The starting design is a nanobody of 122 residues directed at an MmcQ-like protein from Micrococcales.

Target: MFTIEDAMTACAAFPATELSYPFGEDTPVFKVVGKVFAVLDAEQGPGRITLKADPEDAKALVSTFAEVIPGYHMNKKHWITVALPSATVPAEDLIRDSWELVVAGLPRHQRPQG

Starting nanobody: EVQLQASGGGLVQAGGSLRLSCAASGSNYVTLNLAWYRQSPGKERELVAKSKPSYSIQADSVKGRFTISNDAAKNTVDLQMNSLKPEDTAVYYCNARFRFLPSPYYDVLSVWGQGTQVTVSS

Predicted complex (target, then binder):
């Protein structure tokens, strides 16, 4: 089972990751170089995480995994929301994909060093 | 430099099967994902299936009929196509997204193989 606690740990482990709570204690937001790559929400129920994805991947993920829906309160073409805990969704890989997509959108000189 | 070589296309009757193969060559890179796309005349290129380290995804139109698989020992990605239909007729392209080593800026690059024709007759 991949839990919301596991998601917090995975998000925090990436280079240049910043954690804040702009919407309150129950809604951690992770950024890299000022850009959001993960929004966690445990306020209502067991938890969920909203992540950036390529539009074609987002569409396919929603159709492949019952736990994945189009991004809650985000651009639905570029974001997905994953219900947690989950035993089937590859959430750690999706978190990494989100971080990498956001980094790829930064000017090269602003990117974290790897 | 990274290069992809696609093979395995051909003519098959509806209900039949084909297996496409895509071989990656080159050095000093890691592959982030490997994918098969297809393009029918008059249509845009569309994703068929994508393989990532821990999972794969498929287009709805091929779900249950096509299976993507990796063989790290052969540096290949294969697409097993079963229960083929005339609407599966297309040129199939493999694609790799990869990162050179070293990659201090996390650059992700993309390379396409040449197409291989799949024709499904009714």
């Amino acid at each position: 089972m991949f839990t919301i606690e596991d998601a917090m740990t995975a998000c925090a482990a990436f280079p240049a990751t910043e954690l804040s709570y702009p919407f309150g204690e129950d809604t951690p937001v992770f950024k890299v170089v000022g850009k959001v790559f993960a929004v966690l929400d445990a306020e209502q129920g067991p938890g969920r995480i909203t992540l950036k994805a390529d539009p074609e991947d987002a569409k396919a993920l929603v159709s492949t995994f019952a736990e994945v829906i189009p991004g809650y309160h985000m651009n639905k073409k570029h974001w997905i929301t994953v219900a947690l805990p989950s035993a089937t969704v590859p959430a750690e890989d999706l978190i990494r994909d989100s971080w990498e997509l956001v980094v790829a959108g930064l000017p090269r000189h602003q990117r974290p060093q790897g | 430099e990274v290069q992809l070589q696609a093979s395995g296309g051909g003519l098959v009757q509806a209900g039949g099967s084909l297996r496409l193969s895509c071989a990656a060559s080159g050095s000093n890179y890691v592959t982030l994902n490997l994918a098969w796309y297809r393009q029918s005349p008059g249509k845009e290129r569309e994703l068929v299936a994508k393989s990532k380290p821990s999972y794969s995804i498929q287009a709805d139109s091929v779900k249950g009929r096509f299976t993507i698989s990796n063989d790290a020992a052969k540096n290949t990605v294969d697409l097993q196509m079963n229960s083929l239909k005339p609407e599966d007729t297309a040129v199939y392209y493999c694609n790799a997204r990869f990162r050179f080593l070293p990659s201090p800026y996390y650059d992700v690059l993309s390379v396409w193989g040449q197409g291989t024709q799949v024709t499904v007759s009714s």

Numbering is sequential along each chain and follows no antibody scheme. Structures and outcomes are all computed, not measured, with each effect drawn from a comparison of predicted complexes.

The nanobody sits against a largely helical, acidic face. In CDR2, Lys50 forms salt bridges with target Glu56 and Asp57, and Lys52 with target Asp57 and Asp97, while Tyr55 and Ile57 cover the area around target Leu61. In CDR3, Tyr106 lies against target Trp99, Val103 and the C-terminal tail, and Asp107 pairs with target Arg108 and Arg111.

Each trial changes the parent, meaning the best design so far. Replacements are always in the binder.

## Trial 1

Ser110Asp changes a CDR3 residue that makes no regular contact with the target. The variant is predicted to bind less tightly than the parent and is dropped. Its position on the target is uncertain, so contacts offer no explanation.

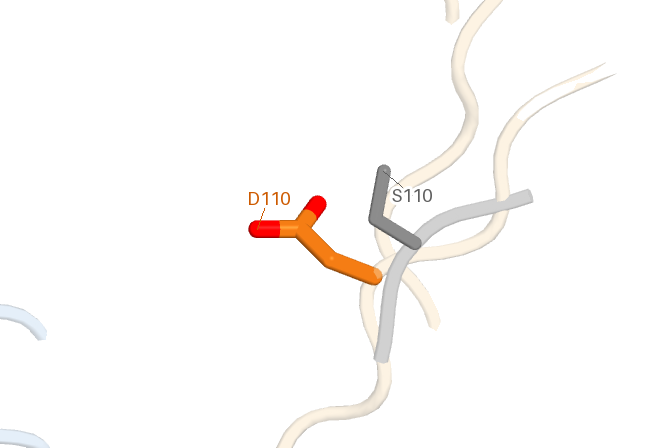
Ser110Asp, with no target residue near enough to draw; close-ups show old side chains in gray, new ones in orange and target residues in blue. Here and below, any dashes link polar atoms that lie close in one sampled model; only those that persist from model to model count as bonds in the text.

## Trial 2

Leu32Arg changes a CDR1 residue with no lasting hold on the target. With this replacement, binding is expected to improve, and the variant becomes the parent. Arg32 forms a salt bridge with target Glu100, which probably outweighs any repulsion from nearby target Arg96.

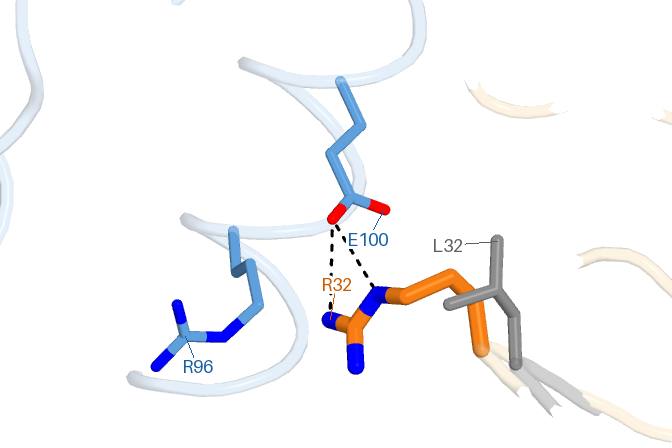
Leu32Arg beside target Arg96 and Glu100.

## Trial 3

Pro102Gly changes a CDR3 residue that stays off the target. Predicted binding improves, and the replacement is carried forward. Gly102 makes no contact either, but binder Ser103 gains a hydrogen bond to target Arg108, and binder Pro104 a backbone hydrogen bond with target Gly114. Glycine's flexibility may let the loop settle against the target's tail.

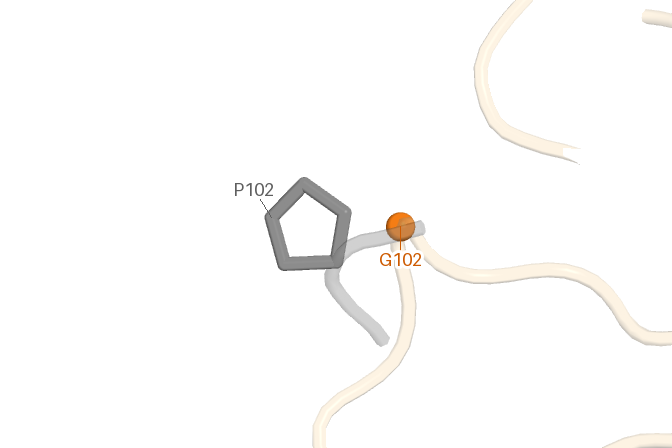
Pro102Gly, with no target residue within drawing range.

## Trial 4

Tyr106Phe removes the hydroxyl from a ring that rests against target Trp99, Glu100 and Gly114 and hydrogen-bonds to Glu100. This leaves a far weaker predicted binder, and the parent stands. Phe106 keeps the Trp99 contact and a backbone bond with target Pro112 but loses Glu100 and Gly114. The hydroxyl likely anchors the ring.

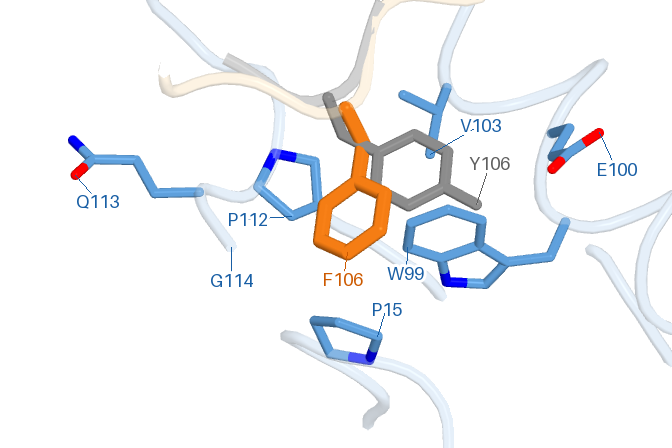
Tyr106Phe among target residues including Trp99, Glu100, Pro112 and Gly114.

## Trial 5

Arg99Thr/Ser103Lys changes two CDR3 hydrogen-bond partners: Arg99 bonds to the backbone of target Gly114, and Ser103 to target Arg108. The variant is predicted to bind much less tightly and is discarded. Neither new residue engages the target. The lost bonds are a plausible cause, though the blame cannot be divided.

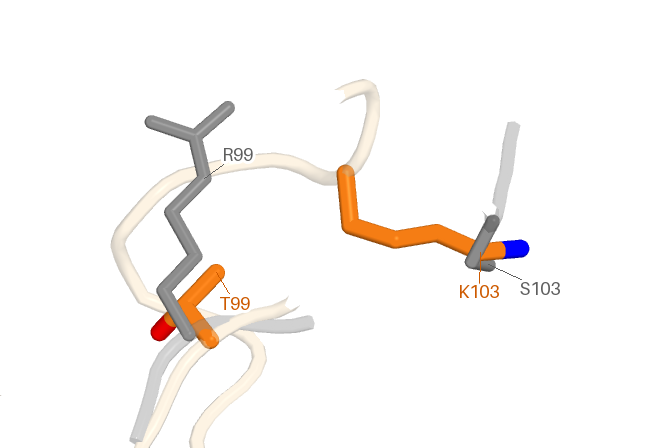
Arg99Thr/Ser103Lys, with the parent laid onto the variant's pose and no target residue near enough to draw.

## Trial 6

Phe98Val/Phe100Leu shrinks two CDR3 side chains, neither in steady contact with the target. The expected result is better binding, and the pair joins the parent. The new residues also stay clear, but contacts shift elsewhere: binder Arg32 now leans on target Arg96, and binder Tyr55 hydrogen-bonds to target Asp57, while binder Ser54 loses its bond to target Asp93. The loop may seat differently, but neither replacement can be credited alone.

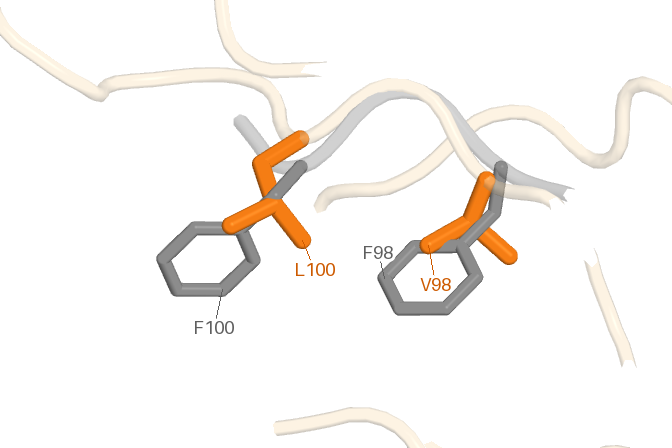
Phe98Val/Phe100Leu, with no target residue in range.

## Trial 7

Gln58Tyr/Ser110Asp changes noncontacting residues in CDR2 and CDR3. Modelled binding is essentially unaffected, so the parent is kept. Tyr58 only grazes target Ala60 and Asp110 finds no partner, which probably leaves them little to add.

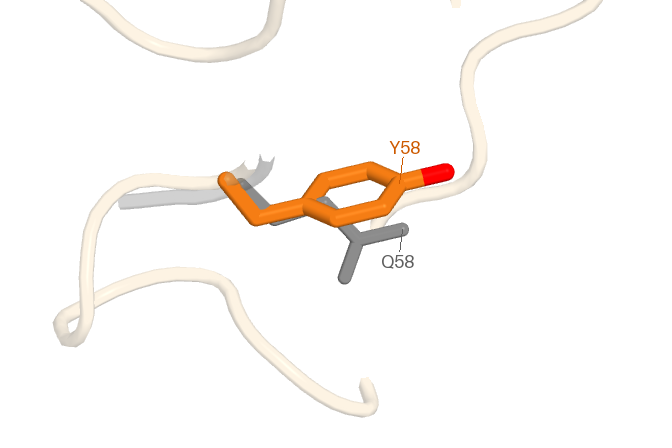
Gln58Tyr, with the parent laid onto the variant's pose and no target residue close enough to show.

## Trial 8

Tyr29Phe changes a CDR1 residue outside the interface. It leaves an equally good predicted binder and is not adopted. Phe29 also stays off the target, so this hydroxyl seems unimportant.

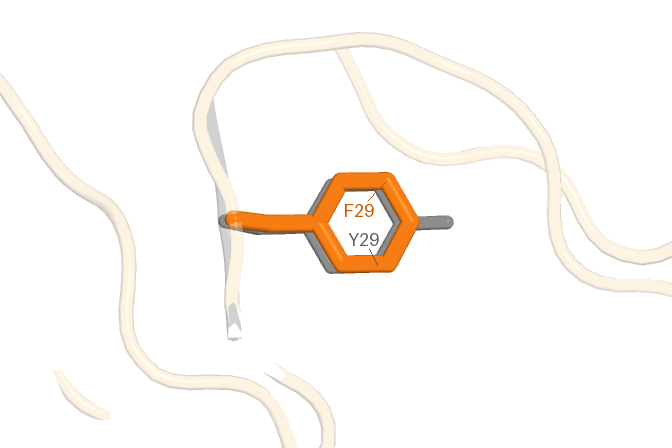
Tyr29Phe, with no target residue near enough to draw.

## Trial 9

Lys50His changes a CDR2 residue that forms a salt bridge with target Asp57. The variant is predicted to bind less tightly and is dropped. His50 reaches Asp57 with only a hydrogen bond, and binder Asp60 loses a salt bridge with target Lys59. Shorter and mostly uncharged, histidine probably suits this acidic patch less well.

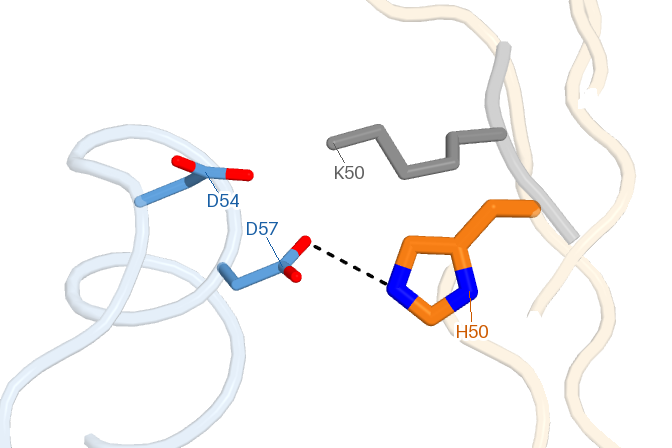
Lys50His beside target Asp54 and Asp57.

## Trial 10

Tyr29Phe/Lys52Ser combines the noncontacting CDR1 position with a lysine that bridges target Asp57 and Asp97. No real change in binding is expected, and the parent stays. Neither new residue touches the target. Since Tyr29Phe alone is neutral, Lys52's salt bridges appear dispensable, perhaps because binder Lys50 still serves Asp57.

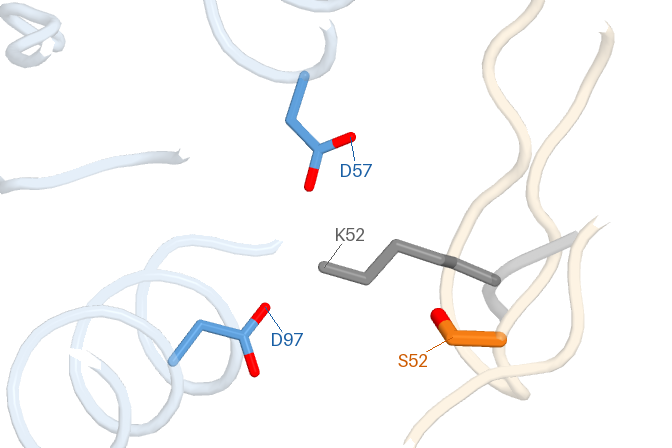
Lys52Ser near target Asp57 and Asp97.

## Trial 11

Ile57Leu/Tyr106Lys changes Ile57, which lies against target Glu56, Asp57 and Ala60, and Tyr106, the ring beside target Trp99 and Glu100. Predicted binding suffers badly, and the pair is rejected. No reliable placement emerges. Given trial 4, losing the tyrosine could be cause enough, but Leu57's share is unknown.

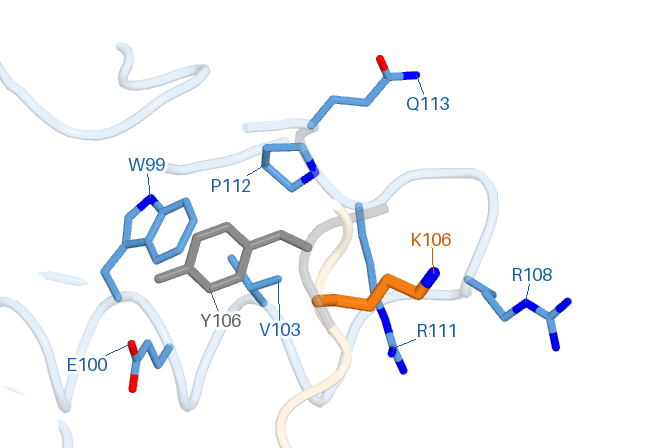
Tyr106Lys among target residues including Trp99, Glu100, Val103 and Arg111.

## Trial 12

Arg97Ile/Ser103Lys changes CDR3's Arg97, which brushes target Ala104, and Ser103, the partner of target Arg108. This leaves a weaker predicted binder, and the parent holds. Ile97 makes no regular contact, and Lys103 only skims target Gly114. Trading a hydrogen bond for a positive charge near Arg108 may hurt, although Ser103Lys is not tested alone.

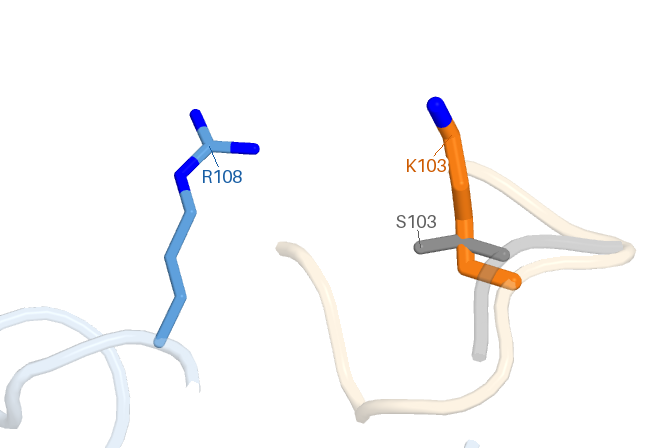
Ser103Lys near target Arg108.

## Trial 13

Ser110Asp is tried alone on the current parent, where Ser110 still lies off the target. The variant is predicted to bind about as tightly and is not kept. Asp110 makes no contact, though binder Arg97 gains a salt bridge with target Asp54. The penalty in trial 1 seems specific to that earlier parent or its uncertain model.

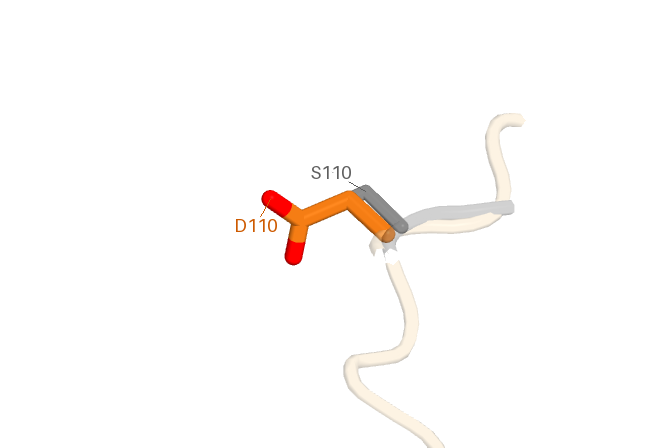
Ser110Asp, with no target residue within drawing range.

## Trial 14

Val30Ile enlarges a CDR1 side chain that has no target partner. Binding is expected to stay about level, so the parent remains. Ile30 is no more involved, and its extra carbon presumably has nothing on the target to meet.

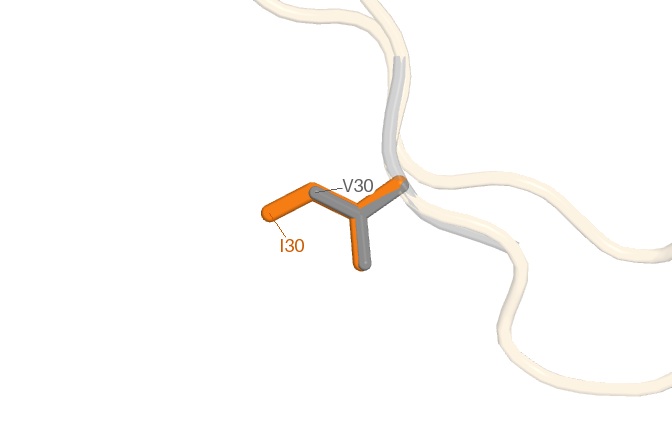
Val30Ile, with no target residue close enough to show.

## Trial 15

Tyr106Trp enlarges the ring that sits against target Trp99, Glu100 and Gly114. Modelled binding suffers severely, and the variant is discarded. Its placement is too uncertain to read contacts from. Tryptophan is bulkier and, like phenylalanine and lysine, lacks the hydroxyl, so the site appears to need tyrosine's particular shape and bonding.

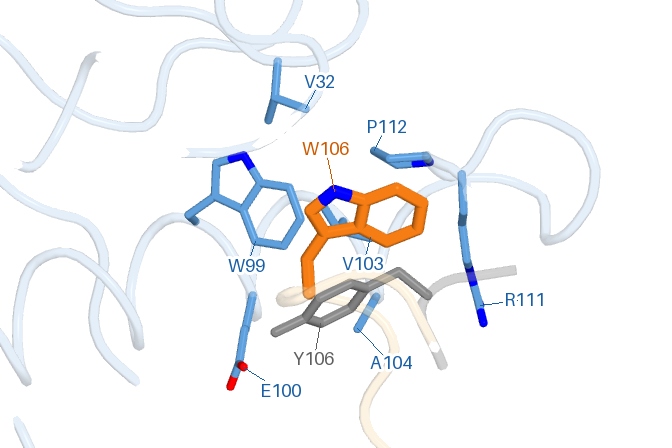
Tyr106Trp, laid onto the parent's pose, among target residues including Trp99, Glu100, Val103 and Pro112.

## Trial 16

Leu34Met/Gln58Tyr changes CDR1 and CDR2 residues that both stay clear of the target. The pair leaves a comparable predicted binder and is not adopted. Neither new side chain gains a dependable contact, which likely explains the indifference.

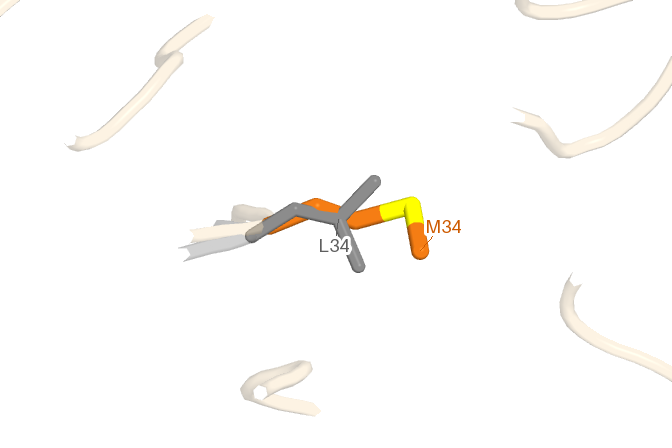
Leu34Met, with no target residue in range.

## Trial 17

Arg32Lys/Arg97Asp changes Arg32, which rests against target Arg96 and Glu100 and pairs with the latter, and Arg97, which lightly touches target Ala104. The variant is predicted to bind far less tightly and is rejected. Lys32 keeps the salt bridge but loses the close packing, while Asp97 contacts nothing steadily. Either losing arginine's broad, flat end at position 32 or bringing negative charge toward an acidic face could be responsible.

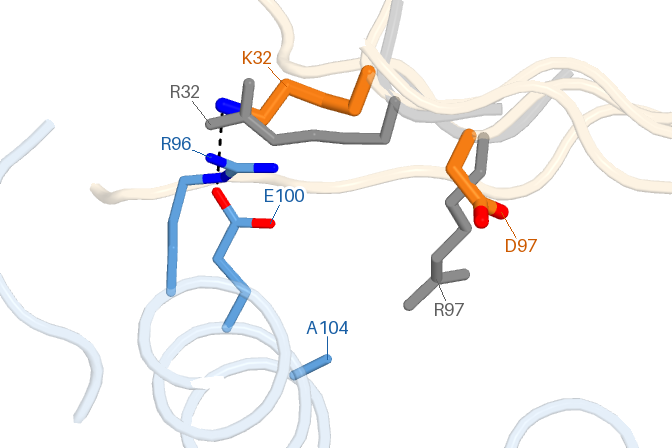
Arg32Lys/Arg97Asp with target Arg96, Glu100 and Ala104.

## The final design

The best design comes from trial 6 and carries Leu32Arg/Phe98Val/Phe100Leu/Pro102Gly. It is predicted to bind far better than the start, with a confidently modelled interface.

Final nanobody: EVQLQASGGGLVQAGGSLRLSCAASGSNYVTRNLAWYRQSPGKERELVAKSKPSYSIQADSVKGRFTISNDAAKNTVDLQMNSLKPEDTAVYYCNARVRLLGSPYYDVLSVWGQGTQVTVSS

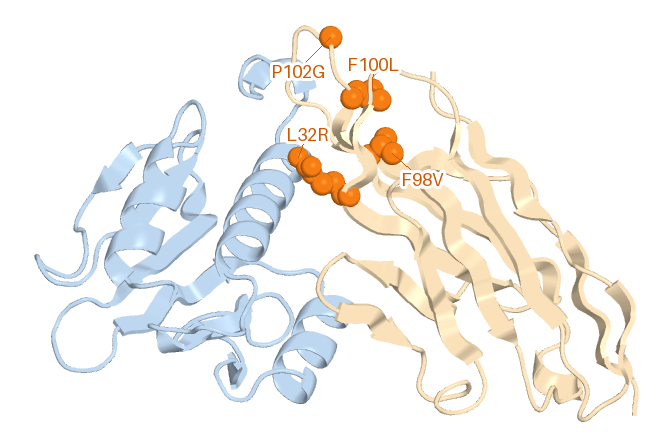
The final complex, with the target in pale blue, the binder in pale orange and side chains that differ from the start as orange spheres.

## What the target wants

The predictions favor a binder built around target Glu100, with tyrosine at binder position 106 to hydrogen-bond to it and rest against target Trp99, and arginine at 32 to form a salt bridge. They also favor lysine at binder position 50, facing target Asp57, whereas Lys52 appears optional.

In CDR3, they favor glycine at 102 and, as a pair, the smaller Val98 and Leu100. Binder Ser103, Arg97 and Arg99 are best retained, though that evidence comes only from double replacements. Binder Tyr55 and Ile57 against the helix around target Ala60, and binder Asp107 opposite target Arg108 and Arg111, also carry the modelled interface, but none is tested alone.

The predictions argue against displacing Tyr106, even with another aromatic, against histidine at 50 and, less surely, against lysine at 103 or aspartate at 97. The replacements tried at binder positions 29, 30, 34, 58 and 110 bring no predicted gain.